The target was a putative gamma-glutamylcyclotransferase from the Chlorellaceae, a family of green algae. Its site combined hydrophobic and acidic side chains on helices with neighboring loops and the end of the chain.

Target sequence: MVVLPSRSGIDLGSERLRHRFTIGWALMTDIFVYGTLQYPEVLRALIGRVPDLTPATLTGYRRYCVSQQVFPAIIPGEADDSVKGYTLYGLNAHEVKVMDEFESEEYVKTAGAVLNAETGRPESVLYYVWHPSLESQLERRSWSPEAFREQHLQAYTKMCIEFAAELRSRAQW

The binder was a nanobody of 115 residues, starting from this sequence: EVQLVESGGGLVQTGDSLRLSCAASGSILGFFAMAWFRQAPGKQRELVARVFLSSLISYADFAKVRFTISRDTAKQTVYLQMSSLRPEDTAVYYCAVAGIDGRYWGQGTQVTVSS

Predicted structure:
């Protein structure tokens, strides 16, 4: 049952003007994540919950290490290149704003499609692509999710907790 | 090896301005923030201002109006612009850089504000 009352677009038979003014609240967004945002500890630290998620593959991109960082980035690659990750479902506008603030100006939020690994079907999503002007900061080696989880996840999560706490201390939080 | 070099301190008069600089060299694994702290004689070190890699900035209450933190990402440098200095701002000012494995400190630069 699709009972989310938040769909202003479910305004069939409703006054059009009042529903238009609430559109921002009703928007839900699916985001493909391929790096540190795929870990439950990080998601809990940043947005306070773990969204529903499913394994997915983004084609036409390659994932690289970022110099002197423990997180990765993707840039366009060859057509048969791909990046494994997860689609996070049903993010609200506030949660997207937190993720945008966390990714900052180094990433460009991009629209595209991923293959859902469980259904085999394409799904429309947003994802974060490394800014083209910053390609010189990428190392030509693949980023390892396993190595990150084993060596850095705990310390990285602590940093995410600090970031989220600072963000919450702002008046408009 | 990580090195932080502060500069720009000195002796000034009440009401003057100073700009502190801190240049970082070497590799800092998982760098995520740069900050200024200060330590006055007989007091504990206290945060003045912090800028996260994401550009999120925070200030201590005493610094919020008179001080401005900024950074130059191309040069791995953080600045503290201090205006309307008062004798109570007299302290050693320390640059700090946070990576996921810990915090790194410079040697400090003395700021002395005379009456």
């Amino acid at each position: 049952m699709v009972v989310l009352p938040s769909r202003s677009g479910i305004d069939l038979g409703s006054e059009r003007l009042r529903h238009r003014f609430t559109i921002g609240w009703a928007l839900m967004t699916d985001i493909f994540v391929y790096g540190t945002l795929q870990y439950p500890e990080v998601l809990r630290a940043l947005i306070g919950r773990v969204p529903d998620l499913t394994p997915a593959t983004l084609t036409g991109y390659r994932r690289y290490c970022v110099s002197q960082q423990v997180f990765p980035a993707i840039i366009p690659g060859e057509a048969d290149d791909s990046v494994k990750g997860y689609t996070l479902y049903g993010l609200n506008a506030h949660e997207v704003k937190v993720m945008d603030e966390f990714e900052s100006e180094e990433y460009v939020k991009t629209a595209g499609a991923v293959l859902n690994a469980e259904t085999g079907r394409p799904e429309s999503v947003l994802y974060y692509v490394w800014h083209p002007s910053l390609e010189s900061q990428l190392e030509r080696r693949s980023w390892s999710p396993e190595a990150f989880r084993e060596q850095h996840l705990q310390a990285y999560t602590k940093m995410c907790i600090e970031f989220a706490a600072e963000l919450r201390s702002r008046a408009q939080w | 090896e990580v090195q932080l070099v502060e500069s720009g301190g000195g002796l000034v008069q009440t009401g003057d301005s100073l700009r502190l600089s801190c240049a970082a060299s070497g590799s800092i694994l998982g760098f995520f923030a740069m900050a200024w702290f200060r330590q006055a004689p007989g007091k504990q070190r206290e945060l003045v201002a912090r800028v996260f890699l994401s550009s999120l900035i925070s200030y201590a209450d005493f610094a919020k109006v008179r001080f401005t933190i900024s950074r130059d990402t191309a040069k791995q440098t953080v600045y503290l612009q201090m205006s309307s200095l008062r004798p109570e701002d007299t302290a050693v000012y320390y640059c700090a850089v946070a990576g996921i494995d810990g915090r790194y400190w410079g040697q400090g630069t003395q700021v002395t504000v005379s009456s």

All structures were computer models, and effects on binding were predicted from their interfaces rather than measured.

In the starting design, the binder's CDR1 loop lay along target Q68 to V70 and reached M159. CDR2 covered target F163 and E166, while I100 of CDR3 sat among target V70, H152, A155 and Y156. Each mutant was made from, and compared with, the best design so far, called the working design.

The first mutant changed I to L at position 28 and S to E at position 58, and was predicted to be severely damaging. No reliable pose emerged. Binder S58 had hydrogen-bonded to target E166, so charge repulsion was a plausible cause, although the substitutions were not tested separately.

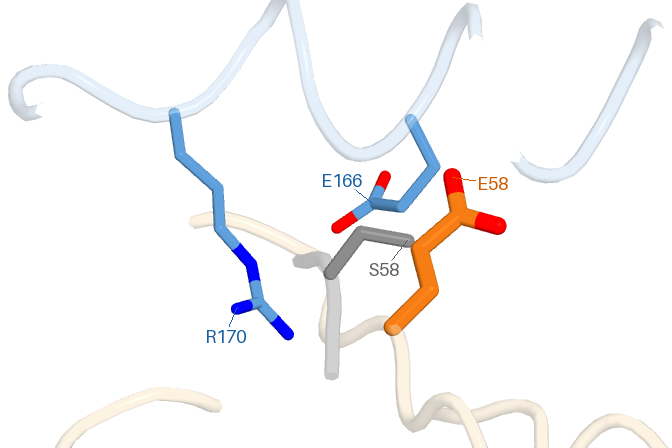
S to E at position 58 near target E166 and R170, with the old side chain gray, the new one orange and target residues blue. Throughout, dashed lines are the polar contacts of just the one model drawn; some don't hold up in repeat predictions, and the text doesn't count them.

Changing S to R at position 58 was expected to help. The arginine hydrogen-bonded to target S169 instead of E166, and binder F52 gained packing against target M159 and E162, although binder S54 lost a backbone hydrogen bond. A positive charge probably suited this acidic neighborhood. The mutant became the working design.

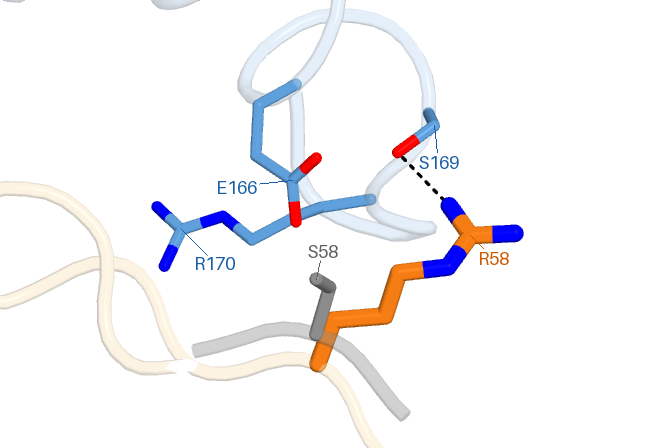
S to R at position 58, with target E166, S169 and R170.

Substituting R to K at position 50 and L to F at position 56 was predicted to be tolerated, without gain. Lysine preserved the salt bridge to target E166, while phenylalanine kept the leucine's contacts except target F163. Neither was retained.

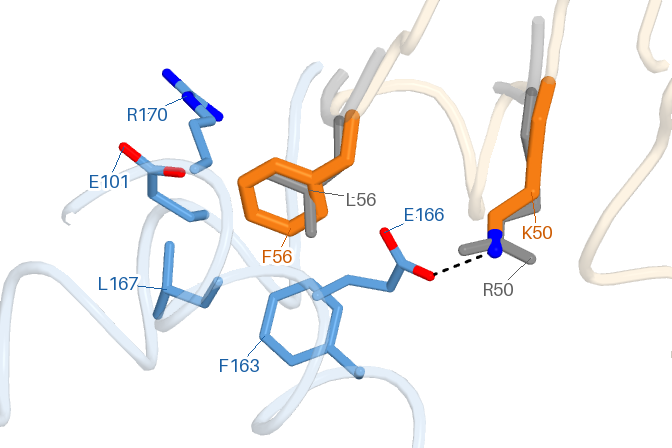
R to K at position 50 and L to F at position 56, with target F163, E166 and L167.

Together, G to L at position 30 and L to W at position 53 were expected to hurt badly. The binder could no longer be placed with confidence. Its G30 had bonded backbone to backbone with target Q68, and its L53 had rested against target F102 and F163. Either place may have lacked room for more bulk.

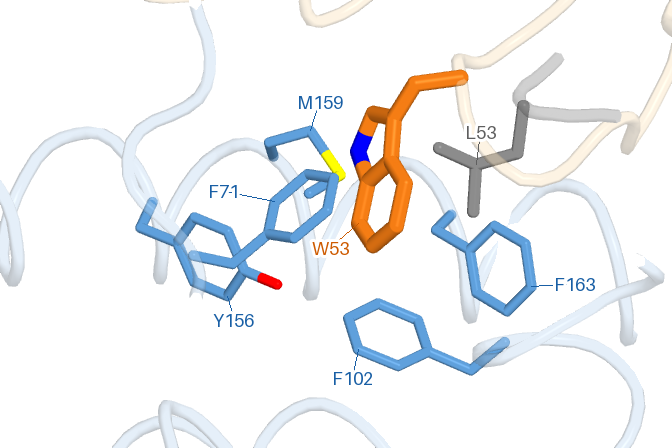
L to W at position 53, with target F71, F102 and F163.

The mutant with S to L at position 27 and L to Y at position 29 was predicted to diminish binding sharply. The original CDR1 residues had touched target Q68 and V70, respectively. Without a trustworthy pose, the cause remained unresolved.

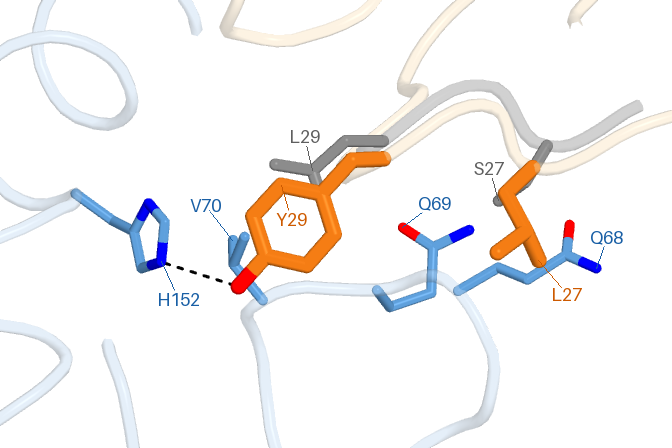
S to L at position 27 and L to Y at position 29, with target Q68 and V70.

For S to Y at position 55, the predicted effect was neutral. The serine had only grazed target E101 and S104, whereas tyrosine bonded to the backbone of the first and packed against the second. New contacts with target W173 were perhaps offset by losses at binder S54 and L56, and serine stayed.

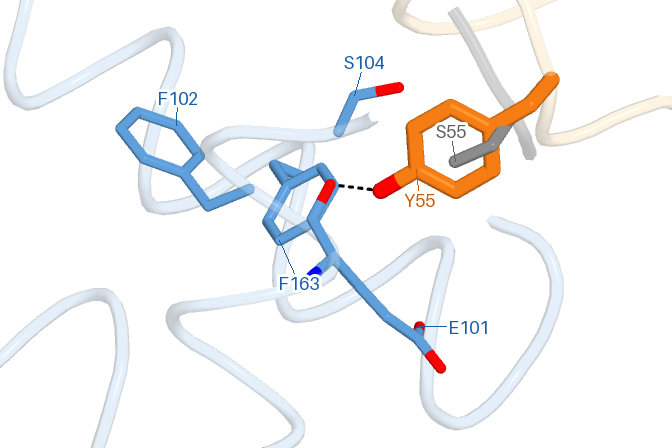
S to Y at position 55, with target E101 and S104.

Changing L to I at position 53 was predicted to diminish binding. This CDR2 side chain moved from target F102 and F163 to F71, and its binder neighbors F52 and S54 each lost an interaction. Branching closer to the backbone may have disturbed the loop.

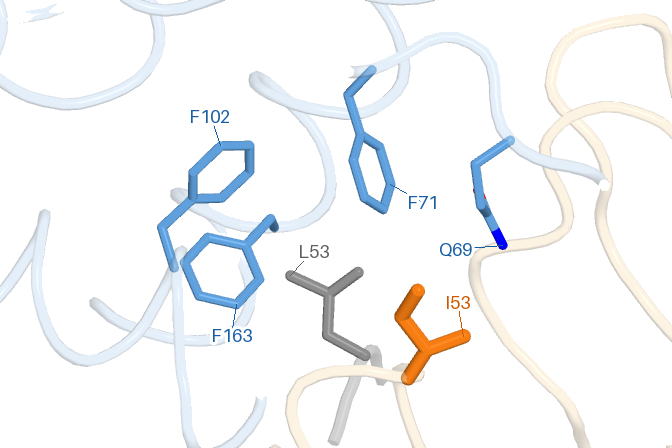
L to I at position 53, with target F71, F102 and F163.

The substitution S to N at position 27 was expected to make little difference. Packing against target Q68 gave way to a hydrogen bond with it, apparently an even trade, and the working design stood.

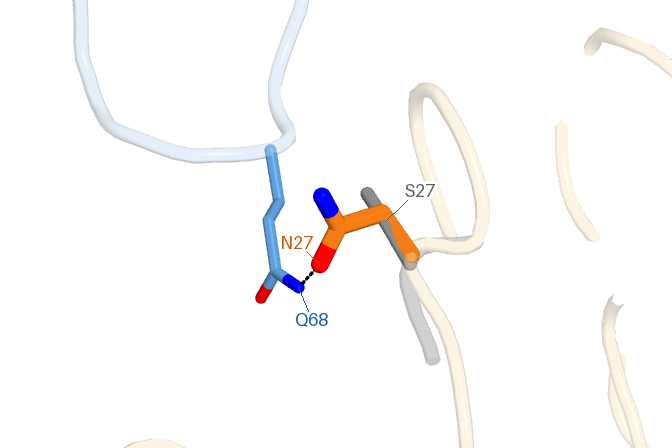
S to N at position 27, with target Q68.

Combining I to T at position 28 with R to D at position 103 was predicted to be highly damaging. The original residues had merely brushed target Q68 and E162, respectively, which hardly explained the lack of a dependable pose. Repulsion between the new aspartate and target E162 was one possibility.

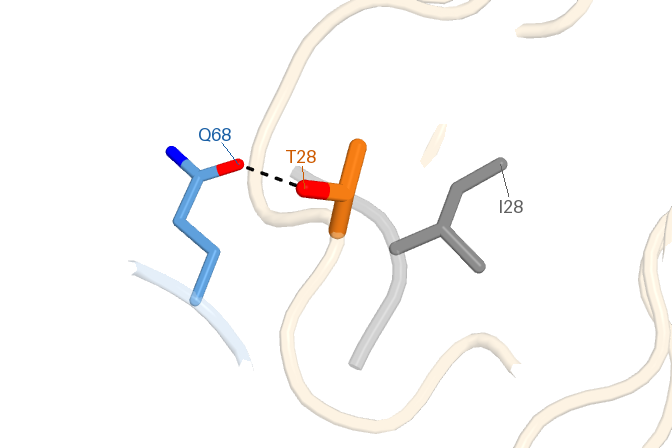
I to T at position 28, with target Q68.

A mutant carrying F to L at position 32 and S to R at position 54 was expected to hurt greatly. It yielded no convincing pose. Binder F32 had packed against target M159 and E162, and binder S54 had hydrogen-bonded to target S104. Losing the ring or crowding the serine's place could have been responsible.

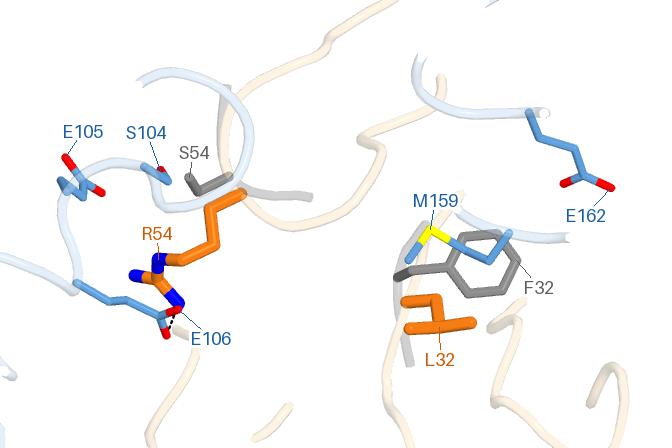
F to L at position 32 and S to R at position 54, with target S104, M159 and E162.

Changing F to W at position 52 was predicted to boost binding. Tryptophan kept the packing against target M159, E162, F163 and E166 and added a hydrogen bond to E166, while binder L53 shifted to target F71. A broader ring with an NH donor probably suited this partly hydrophobic, partly acidic surface. The substitution was carried forward.

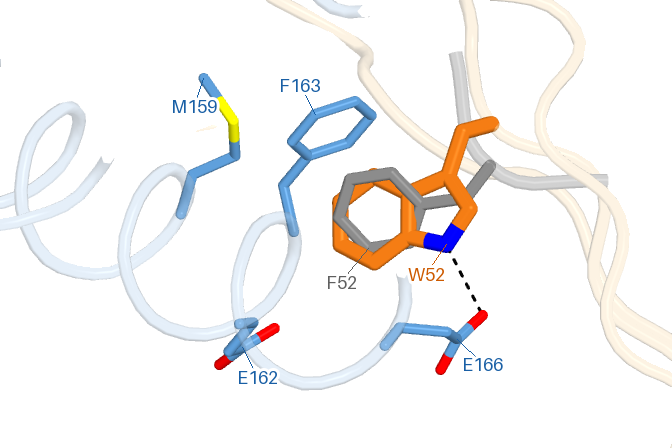
F to W at position 52, with target M159, E162, F163 and E166.

Pairing I to L at position 28 with F to Y at position 31 was predicted to be very damaging. The pose became uncertain, where previously binder I28 had skimmed target Q68 and binder F31 had made a backbone hydrogen bond to target Q69. Each mutant altering position 28 had fared badly, but always with a second substitution.

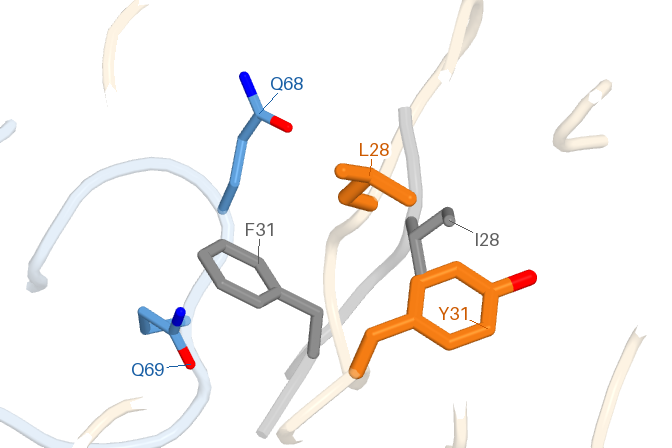
I to L at position 28 and F to Y at position 31, laid onto the earlier design's pose beside target Q68 and Q69.

The substitution I to N at position 100 was expected to hurt. Asparagine still touched target V70 and made hydrogen bonds to target H152 and the Y156 backbone, while binder S55 lost its bond to target E105. The new bonds probably did not repay the cost of removing an amide from water.

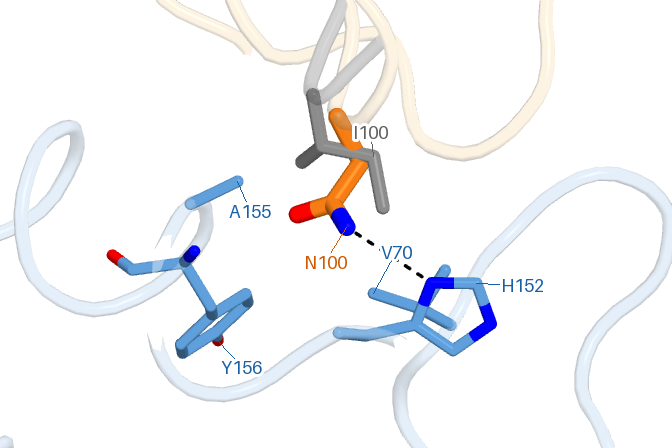
I to N at position 100, with target V70, H152 and Y156.

Changing I to T at position 57 and I to L at position 100 was predicted to be advantageous. Leucine kept target V70 and exchanged H152 for A155 and Y156. Threonine lightly touched target R170, where isoleucine had made no lasting contact. A better hydrophobic fit in CDR3 was plausible, but either substitution could have contributed, and both entered the working design.

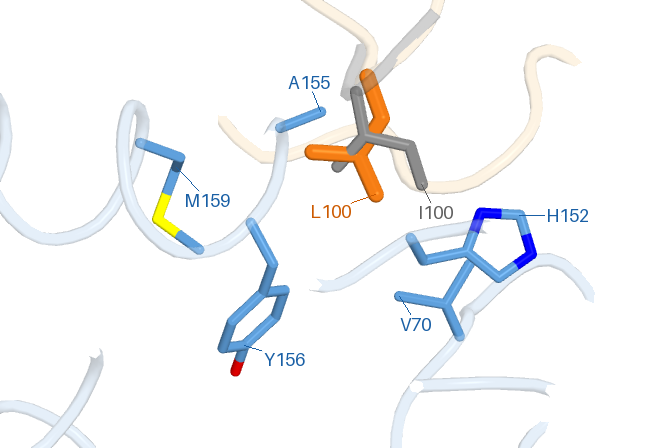
I to L at position 100, with target V70, H152, A155 and Y156.

The mutant with F to Y at position 32 and A to L at position 33 was expected to help. Tyrosine stayed against target M159 and added a hydrogen bond to E162. Leucine, unlike alanine, reached target W173, as did framework F37, and binder R50 engaged target A171 and Q172. This broader hold on the target's tail seemingly outweighed losses that included the bond from binder W52 to target E166. Both substitutions were kept.

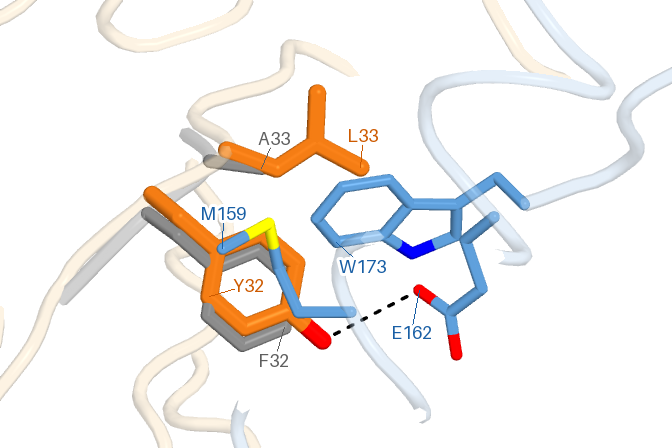
F to Y at position 32 and A to L at position 33, with target M159, E162 and W173.

With L to F at position 100, binding was predicted to diminish. The ring kept the leucine's partners and added target M159, but binder Y32 lost its hydrogen bond, and binder L33 and F37 left target W173. The extra bulk may have shifted the binder on the site.

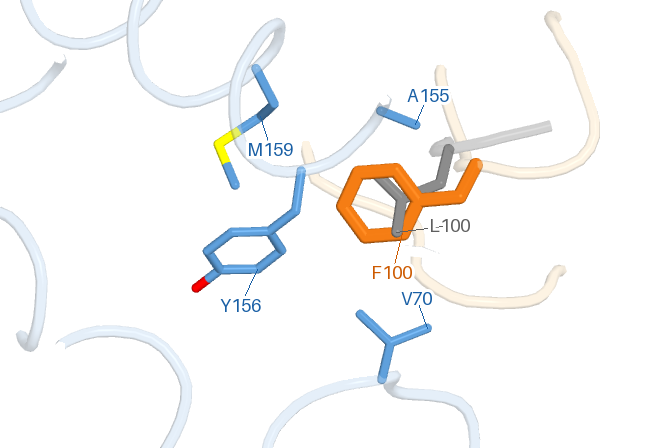
L to F at position 100, with target V70, A155, Y156 and M159.

Substituting S to Y at position 27 and L to D at position 56 was predicted to be severely damaging. Tyrosine made fuller contact with target Q68, but aspartate gave up the packing against target F163, E166 and L167 and lay near target E101. Lost hydrophobic contact and charge repulsion were likely contributors.

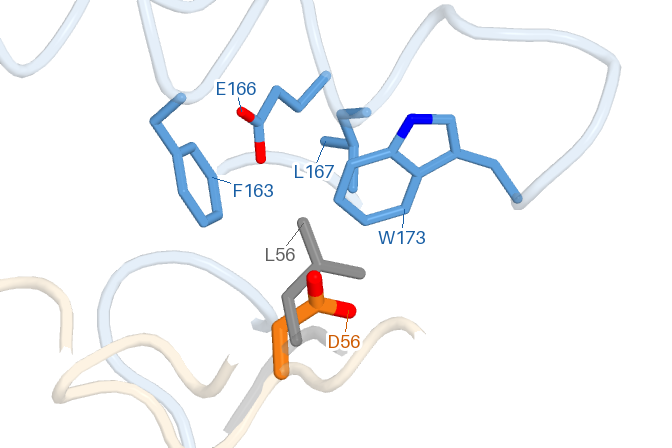
L to D at position 56, with target F163, E166 and L167.

Together, S to T at position 54 and L to P at position 56 were expected to hurt greatly. Threonine lost the serine's packing against target F102 and F163 and its backbone bond to target S104, while proline made no stable contact. Binder S55 and R71 also lost their links to target E105, suggesting that CDR2 had changed shape.

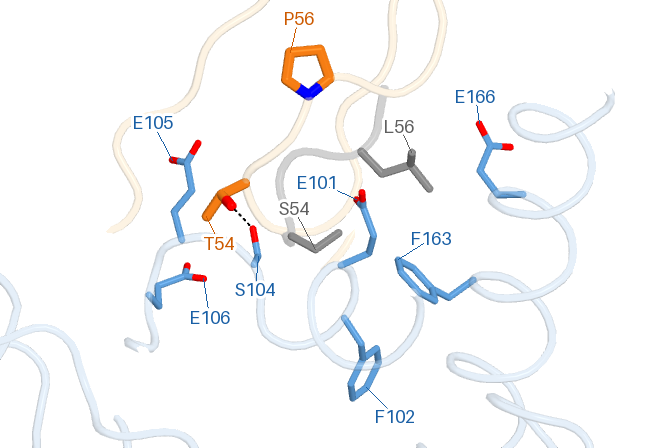
S to T at position 54 and L to P at position 56, with target F102, S104, E105 and F163.

The best design overall carried Y32, L33, W52, T57, R58 and L100. It had a confidently modelled interface and was predicted to bind far better than the start.

Final sequence: EVQLVESGGGLVQTGDSLRLSCAASGSILGFYLMAWFRQAPGKQRELVARVWLSSLTRYADFAKVRFTISRDTAKQTVYLQMSSLRPEDTAVYYCAVAGLDGRYWGQGTQVTVSS

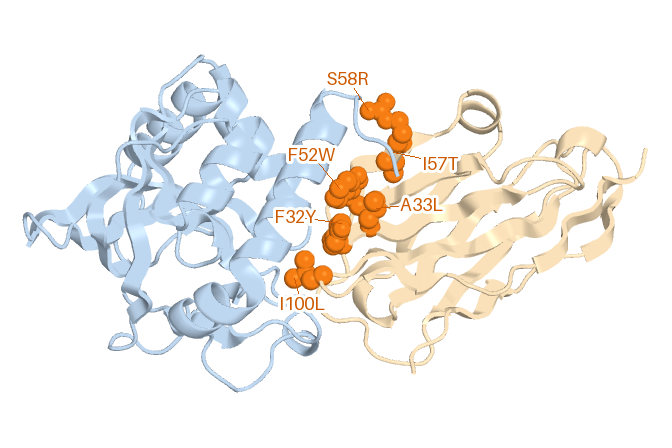
The final complex, with the target pale blue, the binder pale orange and side chains that differ from the start as orange spheres.

The predictions favored a hydrophobic center, with binder W52 and L56 over target F163, binder L53 against target F71, and binder L100 among target V70, A155 and Y156. Around it they favored hydrogen-bond donors and positive charges facing the target's glutamates: binder Y32 at E162, R50 and R58 at E166, and framework R71 at E105 and E106. Binder L33, introduced alongside Y32, joined F37 against target W173.

The predictions disfavored a polar or aromatic residue at position 100 and isoleucine at 53. Evidence from paired substitutions alone also argued against acids at 56, 58 or 103, proline at 56, enlarging S54, and disturbing binder residues 28 to 31 along the target's Q68 to V70 loop.